The target is an ArsR family transcriptional regulator from Spirochaetales.

Target sequence: MEHIFLPNQRSIILQGLEKDASRTLSNEMLQRLLKTYGHTVSLADVNTLINWLEVRGFVMAERLSDKGLVLAHLTRAGLDVALGYCRVEGIEPPFMD

Starting minibinder sequence: MTDREELLIIFLRLVRIGKNMPSKEGESAFVGNMPDIIAQLARLYGVSEDFVREIYEEAKALS

Predicted starting complex, target first:
Amino acid sequence: MEHIFLPNQRSIILQGLEKDASRTLSNEMLQRLLKTYGHTVSLADVNTLINWLEVRGFVMAERLSDKGLVLAHLTRAGLDVALGYCRVEGIEPPFMD
Amino acid sequence: MTDREELLIIFLRLVRIGKNMPSKEGESAFVGNMPDIIAQLARLYGVSEDFVREIYEEAKALS
């Protein structure tokens, strides 16, 4: 079942990565980020969100441990989406300030 | 491979990646996020954060 909040969750991840100094966050850090926006999701859900973004070229994932540490790094394409320079079906655009 | 050896390899990769990745503030990448990464690895491997942190310091010294 496609979750109606997936476009928002994908956008939150890209915007959070853009705001981070390294433009890289772990799956656990992304889980906590989503929680602050009211999305209580599992690490498996976060990994699925990361994979959806990686397949489309918006992040690069480093799978650093068989025990489940994943780092998502923002690509240039992901940066353009996070900043609102590019619109993508399935990703909610960022708020304009 | 032991958990210690695996953790060391993980941190050697992280230190190398961080040296080649500029941050917004001009400092090494991952420094601000390292406490969270250490805490996550400690939980994943069932060891103390101090044990993991000592391996991180070893990786930095080897780099």

Every structure and every effect on binding described here is a computer prediction, not a measurement.

Trial 1 makes p.Met21Gln, p.Leu44Gln and p.Glu54Ser in the starting binder, and is far inferior to this parent sequence by the score. Gln21 only grazes target His73, where methionine rested. Gln44 gains a hydrogen bond to the backbone of target Lys67 but leaves target Leu69, and binder Tyr45 loses its hydrogen bond to target Ser65. Position 54 has no stable contact either way, so the other two changes are likelier causes.

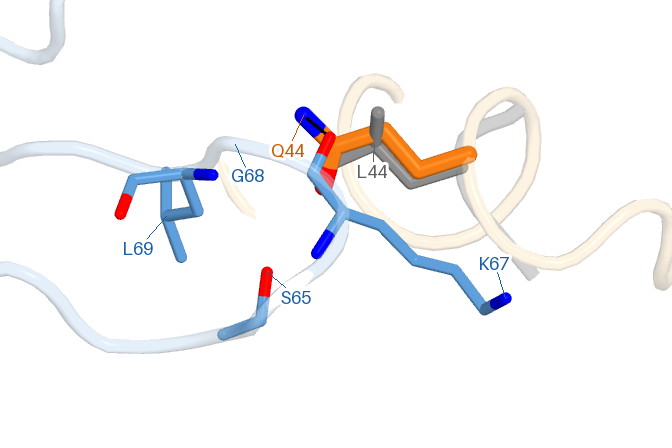
The p.Leu44Gln site, with the old side chain in gray, the new one in orange, and target Ser65, Lys67, Gly68 and Leu69 in blue. The close-ups each come from a single predicted structure, whose polar contacts are dashed; a bond that most other predictions lack is treated as absent in the text.

Trial 2 combines p.Ile17Ser, p.Arg43Thr and p.Tyr45Glu, with a much inferior result. The variant cannot be placed reliably on the target. In the parent sequence, Ile17 lies against target Glu62, Arg43 forms a salt bridge with target Glu28, and Tyr45 engages target Ser65 and Lys67. Shorter side chains may undo any of these contacts.

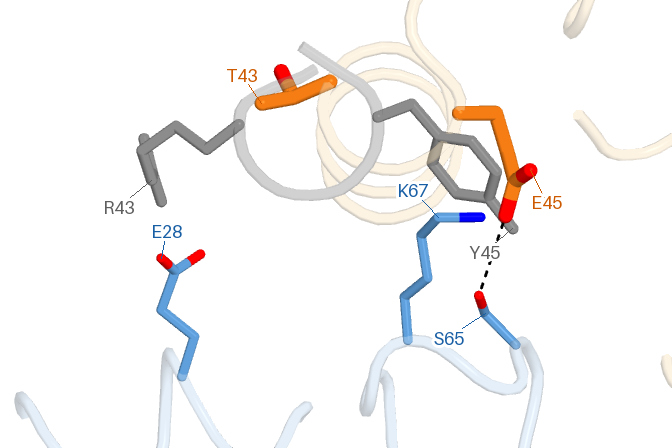
Changes p.Tyr45Glu and p.Arg43Thr beside target Glu28, Ser65 and Lys67.

In trial 3, p.Arg13Asn with p.Leu41Phe scores as far inferior. No dependable complex emerges. Asparagine lacks the charge and reach with which binder Arg13 pairs with target Glu62 and leans on target Leu64. A rigid ring at position 41 may also fit less well than leucine against target Leu69.

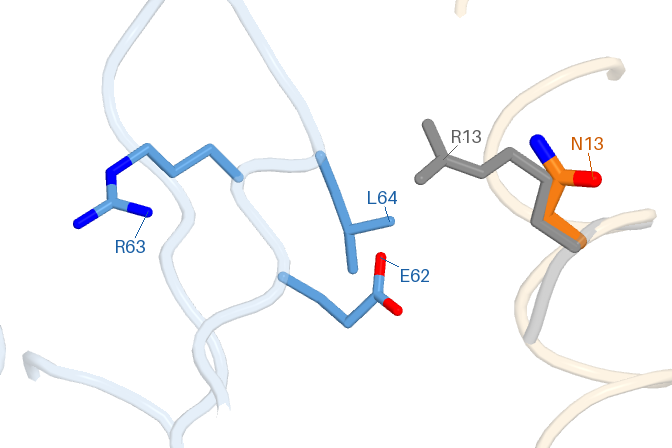
The p.Arg13Asn site, overlaid on the parent's pose, with target Glu62, Arg63 and Leu64.

Trial 4 introduces p.Gln40His and p.Leu44Glu and is greatly inferior by the score. Its placement is uncertain. Binder Gln40 had hydrogen-bonded to target Ser26 and Asn27, a geometry histidine may not reproduce. Glutamate puts a charge where binder Leu44 covered target Lys67 and Leu69, which could suit the lysine but not the nonpolar leucine.

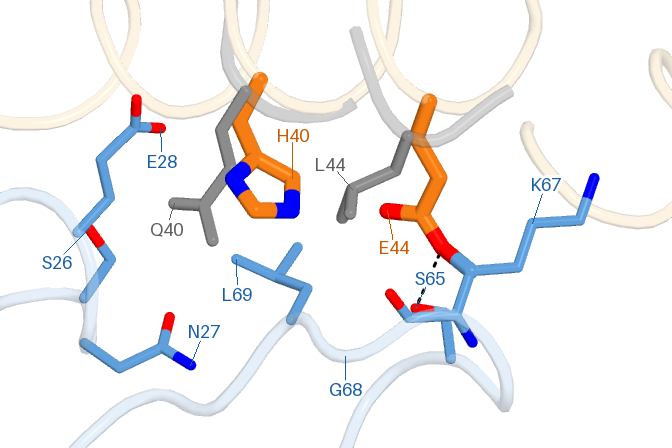
Changes p.Gln40His and p.Leu44Glu near target Ser26, Asn27, Glu28, Lys67 and Leu69.

With p.Glu6Tyr and p.Arg13Leu, trial 5 is far inferior to the parent sequence. The model settles on no reliable arrangement. Binder Glu6 only brushed target Ser65 and Asp66, so suspicion falls more on position 13, where leucine cannot form the salt bridge to target Glu62.

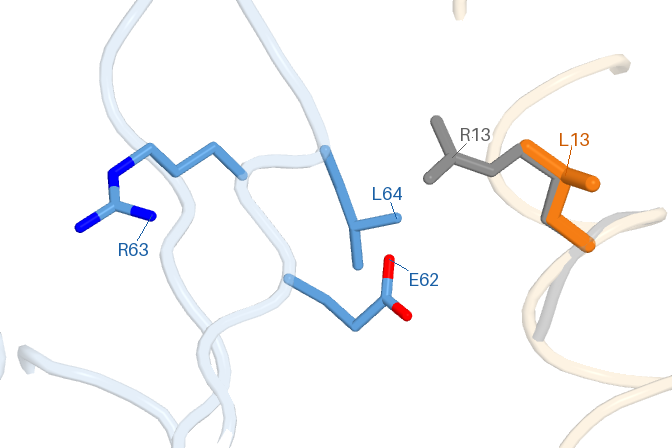
The p.Arg13Leu site, superimposed on the parent's pose, beside target Glu62, Arg63 and Leu64.

Trial 6 carries p.Lys24Tyr, p.Phe30His and p.Ile37Val, and the score rates it much inferior. Tyr24 stays against target Ala21 and Arg23 but lacks lysine's salt bridge to target Glu18 and its hydrogen bonds to the nearby backbone. His30 gives up phenylalanine's contacts with target Thr24 and Leu71, perhaps because it is smaller and more polar. Position 37 remains marginal to the interface.

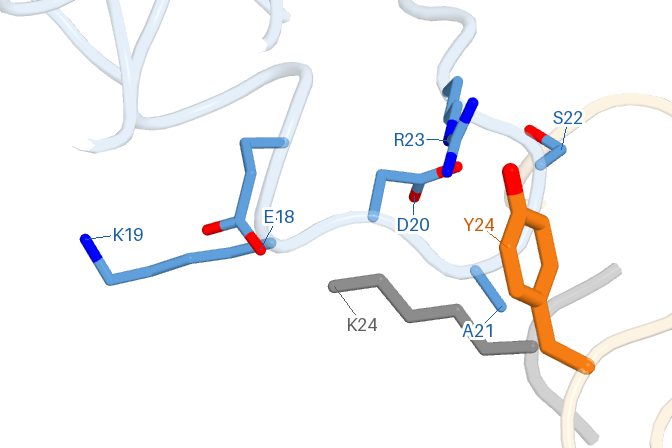
Change p.Lys24Tyr alongside the target stretch from Glu18 to Arg23.

Trial 7, p.Phe30Tyr plus p.Leu44Val, is inferior by a wide margin. Tyr30 still meets target Thr24 and Leu71, while the shorter Val44 keeps target Lys67 but no longer reaches Leu69. The added hydroxyl may be costly to bury, and valine favors a helix less than leucine does, but the contacts alone do not explain so large a drop.

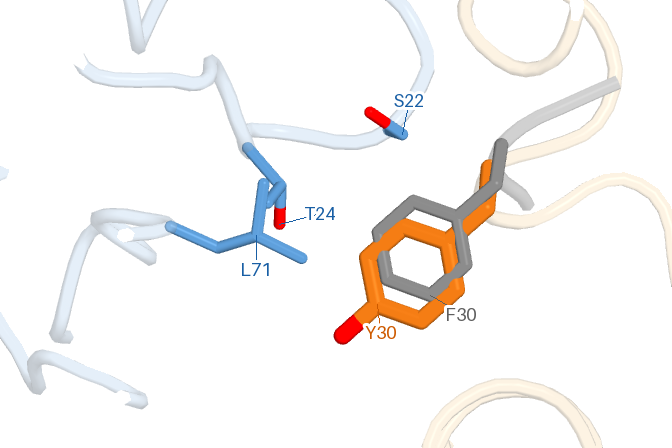
Change p.Phe30Tyr with target Ser22, Thr24 and Leu71.

Pairing p.Phe30His with p.Ile37Met in trial 8 gives a far inferior score. Met37 settles against target Met29 and Leu69, whereas isoleucine hardly reached the target. However, His30 again has no lasting contact, binder Ile10 and Leu14 part from target Ser65 and Leu64 respectively, and binder Lys24 loses its backbone hydrogen bond to target Ala21. The new packing apparently cannot offset these losses.

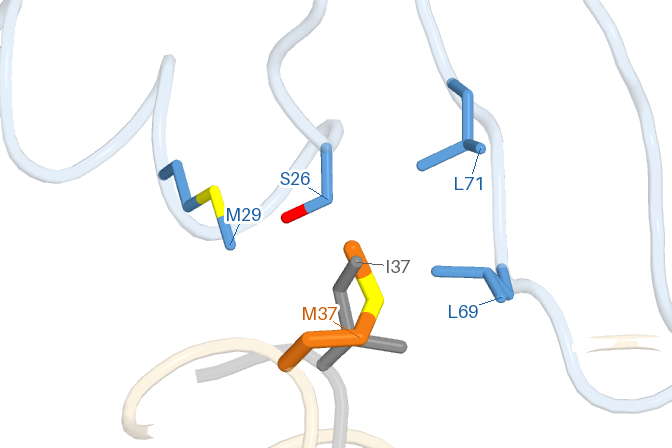
Change p.Ile37Met among target Ser26, Met29, Leu69 and Leu71.

Trial 9 makes p.Asp3Thr, p.Arg13Met and p.Tyr45Arg and proves greatly inferior. The binding mode is unresolved. Binder Asp3 only skimmed target Lys67, so the other changes look more consequential: Met13 offers no charge to target Glu62, and Arg45 puts a positive group where a ring lay against target Lys67.

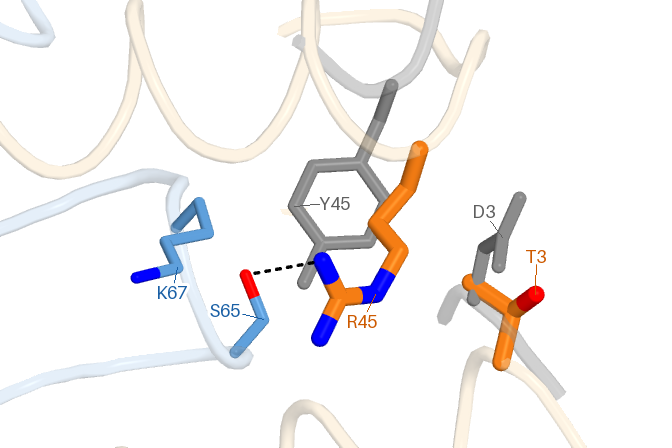
Changes p.Tyr45Arg and p.Asp3Thr near target Ser65 and Lys67.

Trial 10 combines p.Met21Ser, p.Gln40Gly and p.Leu41Gly, and is far superior by the score. Ser21, in a binder loop, lets go of target His73. The glycines, in the second helix, give up the hydrogen bonds to target Ser26 and Asn27 and their positions' contacts with target Leu69. Binder Lys24 loses its bonds to target Glu18 and Ala21, while binder Ala29 gains contact with target Ala21 and binder Phe30 with target Ser22. The binder may sit differently against this target loop, but the contacts, mostly losses, do not explain the gain. This variant becomes the parent sequence.

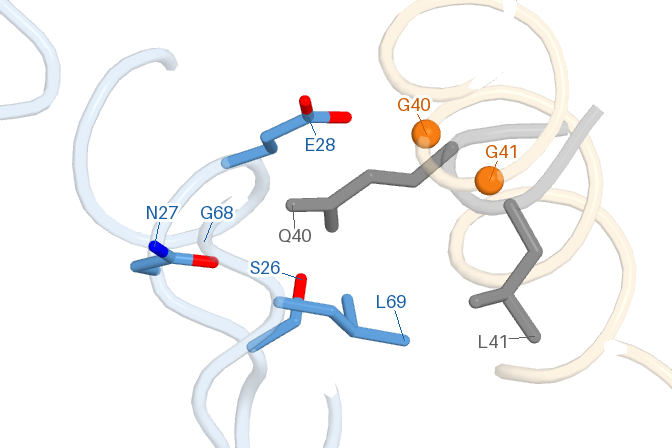
Changes p.Gln40Gly and p.Leu41Gly opposite target Ser26, Asn27, Glu28, Gly68 and Leu69.

In trial 11, p.Gly26Gln with p.Phe30Trp is inferior to the new parent sequence. Position 26 still just grazes target Ala21 and Ser22, and Trp30 keeps phenylalanine's partners, target Ser22, Thr24 and Leu71. Binder Asn33 gains a hydrogen bond to the backbone of target Thr24, but binder Leu14 and Ile17 lose target Leu71 and Glu62 respectively. The larger ring may be nudging the first helix away.

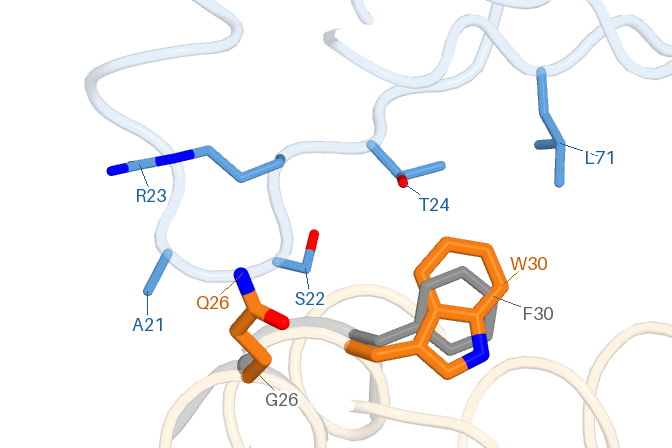
Changes p.Phe30Trp and p.Gly26Gln with target Ala21, Ser22, Thr24 and Leu71.

Trial 12 introduces p.Arg13Phe and p.Asn33Tyr, for a far inferior score. No trustworthy complex is predicted. Phenylalanine cannot replace the salt bridge to target Glu62, and tyrosine may be too bulky where binder Asn33 hydrogen-bonded to target Asp20 and touched target Met29.

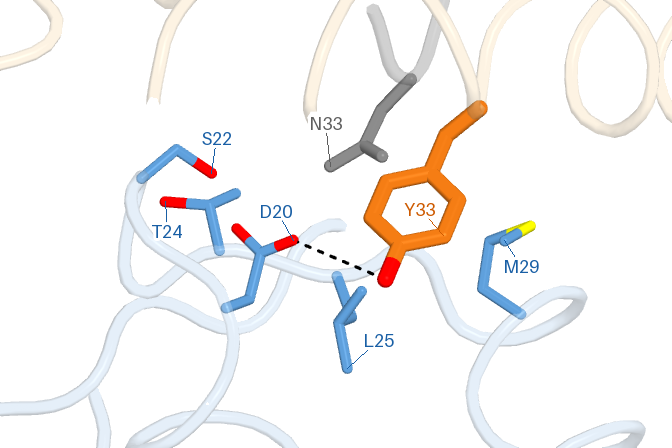
Change p.Asn33Tyr near target Asp20, Ser22, Thr24, Leu25 and Met29.

With p.Asn33Lys and p.Leu44Asn, trial 13 is about level with the parent sequence, which is retained. Lys33 forms a salt bridge with target Asp20, hydrogen-bonds to target Ser22 and lies along target Leu25 and Met29. Asn44 keeps target Lys67 but loses Leu69. Elsewhere, binder Tyr45 loses its hydrogen bond to target Ser65, binder Leu14 leaves target Leu71, and binder Asp36 nears the like-charged target Glu28. Gains and losses may cancel.

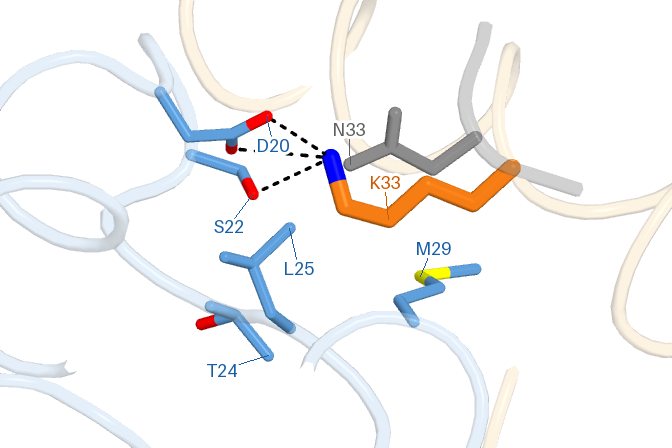
Change p.Asn33Lys near target Asp20, Ser22, Leu25 and Met29.

Trial 14, p.Arg13Gln plus p.Glu25Val, comes out much inferior. Its position on the target is uncertain. Binder Glu25 had only a glancing contact with target Ala21, which points toward position 13: glutamine can donate hydrogen bonds, but has no charge to match target Glu62.

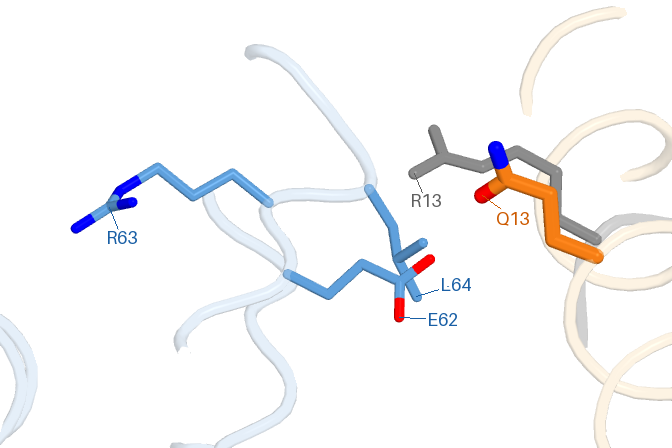
The p.Arg13Gln site, laid over the parent's pose, with target Glu62, Arg63 and Leu64.

Trial 15 makes p.Gly40Gln and p.Gly41Leu, and the score rates it superior. Both positions regain their starting residues. Gln40 hydrogen-bonds to target Ser26 and Asn27 and rests against Glu28, while Leu41 covers target Leu69, where the glycines offered almost nothing. Binder Leu44 adds target Gly68, though binder Leu14 loses target Leu71. The restored contacts, and a helix probably steadier without glycines, could account for the gain. This becomes the parent sequence, with Ser21 kept.

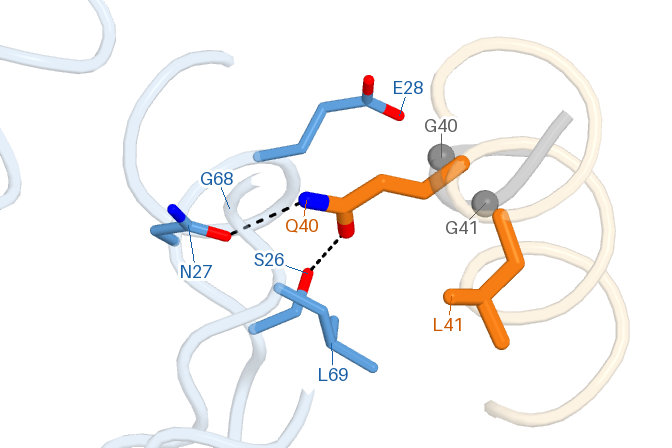
Changes p.Gly40Gln and p.Gly41Leu opposite target Ser26, Asn27, Glu28, Gly68 and Leu69.

In trial 16, p.Arg13Trp with p.Leu44Tyr is far inferior by the score. The variant has no reliable placement. Tryptophan removes the charge facing target Glu62, and tyrosine may crowd target Lys67, Gly68 and Leu69, against which binder Leu44 fitted.

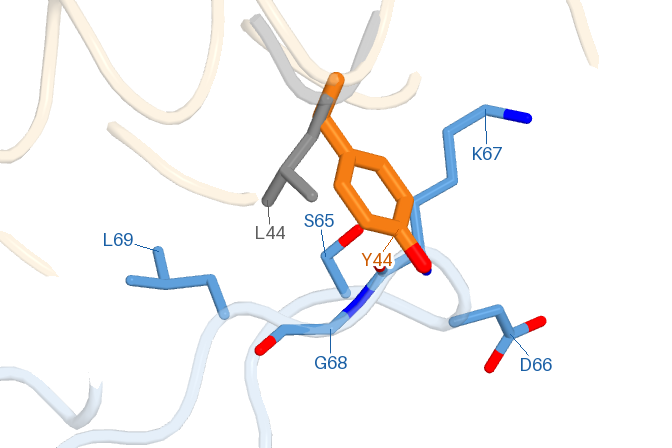
The p.Leu44Tyr site, overlaid on the parent's pose, with the target stretch from Ser65 to Leu69.

Trial 17 carries p.Arg13Leu, p.Leu14Val and p.Tyr45Glu, and is greatly inferior to the parent sequence. Leu13 still touches target Leu64 but makes no salt bridge to target Glu62, and the shorter Val14 scarcely reaches Leu64. Glu45 trades tyrosine's hydrogen bond to target Ser65 for a salt bridge with target Lys67, which seems insufficient to cover the losses.

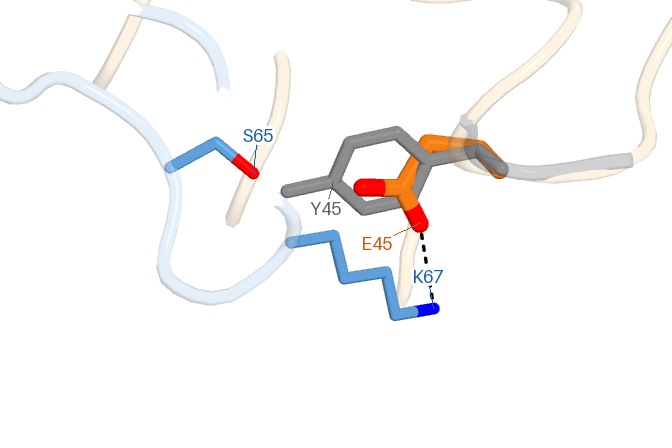
Change p.Tyr45Glu beside target Ser65 and Lys67.

The best design overall is that of trial 15: MTDREELLIIFLRLVRIGKNSPSKEGESAFVGNMPDIIAQLARLYGVSEDFVREIYEEAKALS

It is far superior to the start by the score, and its interface is predicted with confidence. The only net difference is p.Met21Ser, so that change earns the credit. Binder residues 21 and 24 no longer hold the target, while binder Ala29 and Phe30 meet the target loop at Ala21 and Ser22. A small loop residue may let the second helix seat better, although the contacts do not establish this.

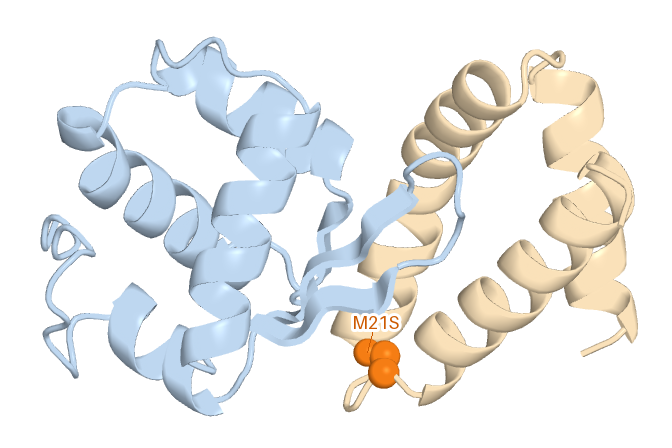
The whole final complex, with the target in pale blue, the binder in pale orange and the p.Met21Ser side chain as orange spheres.

The predictions favor a binder that presents two helices to this target, with a small serine at position 21 in the loop between them. On the first helix, they favor a long, positive Arg13 against target Glu62, with nonpolar Ile10, Leu14 and Ile17 around target Glu62, Leu64 and Ser65. Every variant lacking Arg13 is far inferior, though each also carries other changes.

On the second helix, they favor the plain aromatic ring of Phe30 over target Thr24 and Leu71, aliphatic Leu41 and Leu44 at target Leu69, and Tyr45 at target Ser65 and Lys67. Polar binder residues complete the face: Asn33, or perhaps lysine, for target Asp20, Gln40 for target Ser26 and Asn27, and Asp36 and Arg43 as opposite charges for target Arg32 and Glu28. As far as combined changes can show, the predictions argue against removing the charge at binder position 13, placing a more polar or larger ring at 30, putting glycines at 40 and 41, using aromatic residues at 41 or 44, and adding a charge at 44 or 45.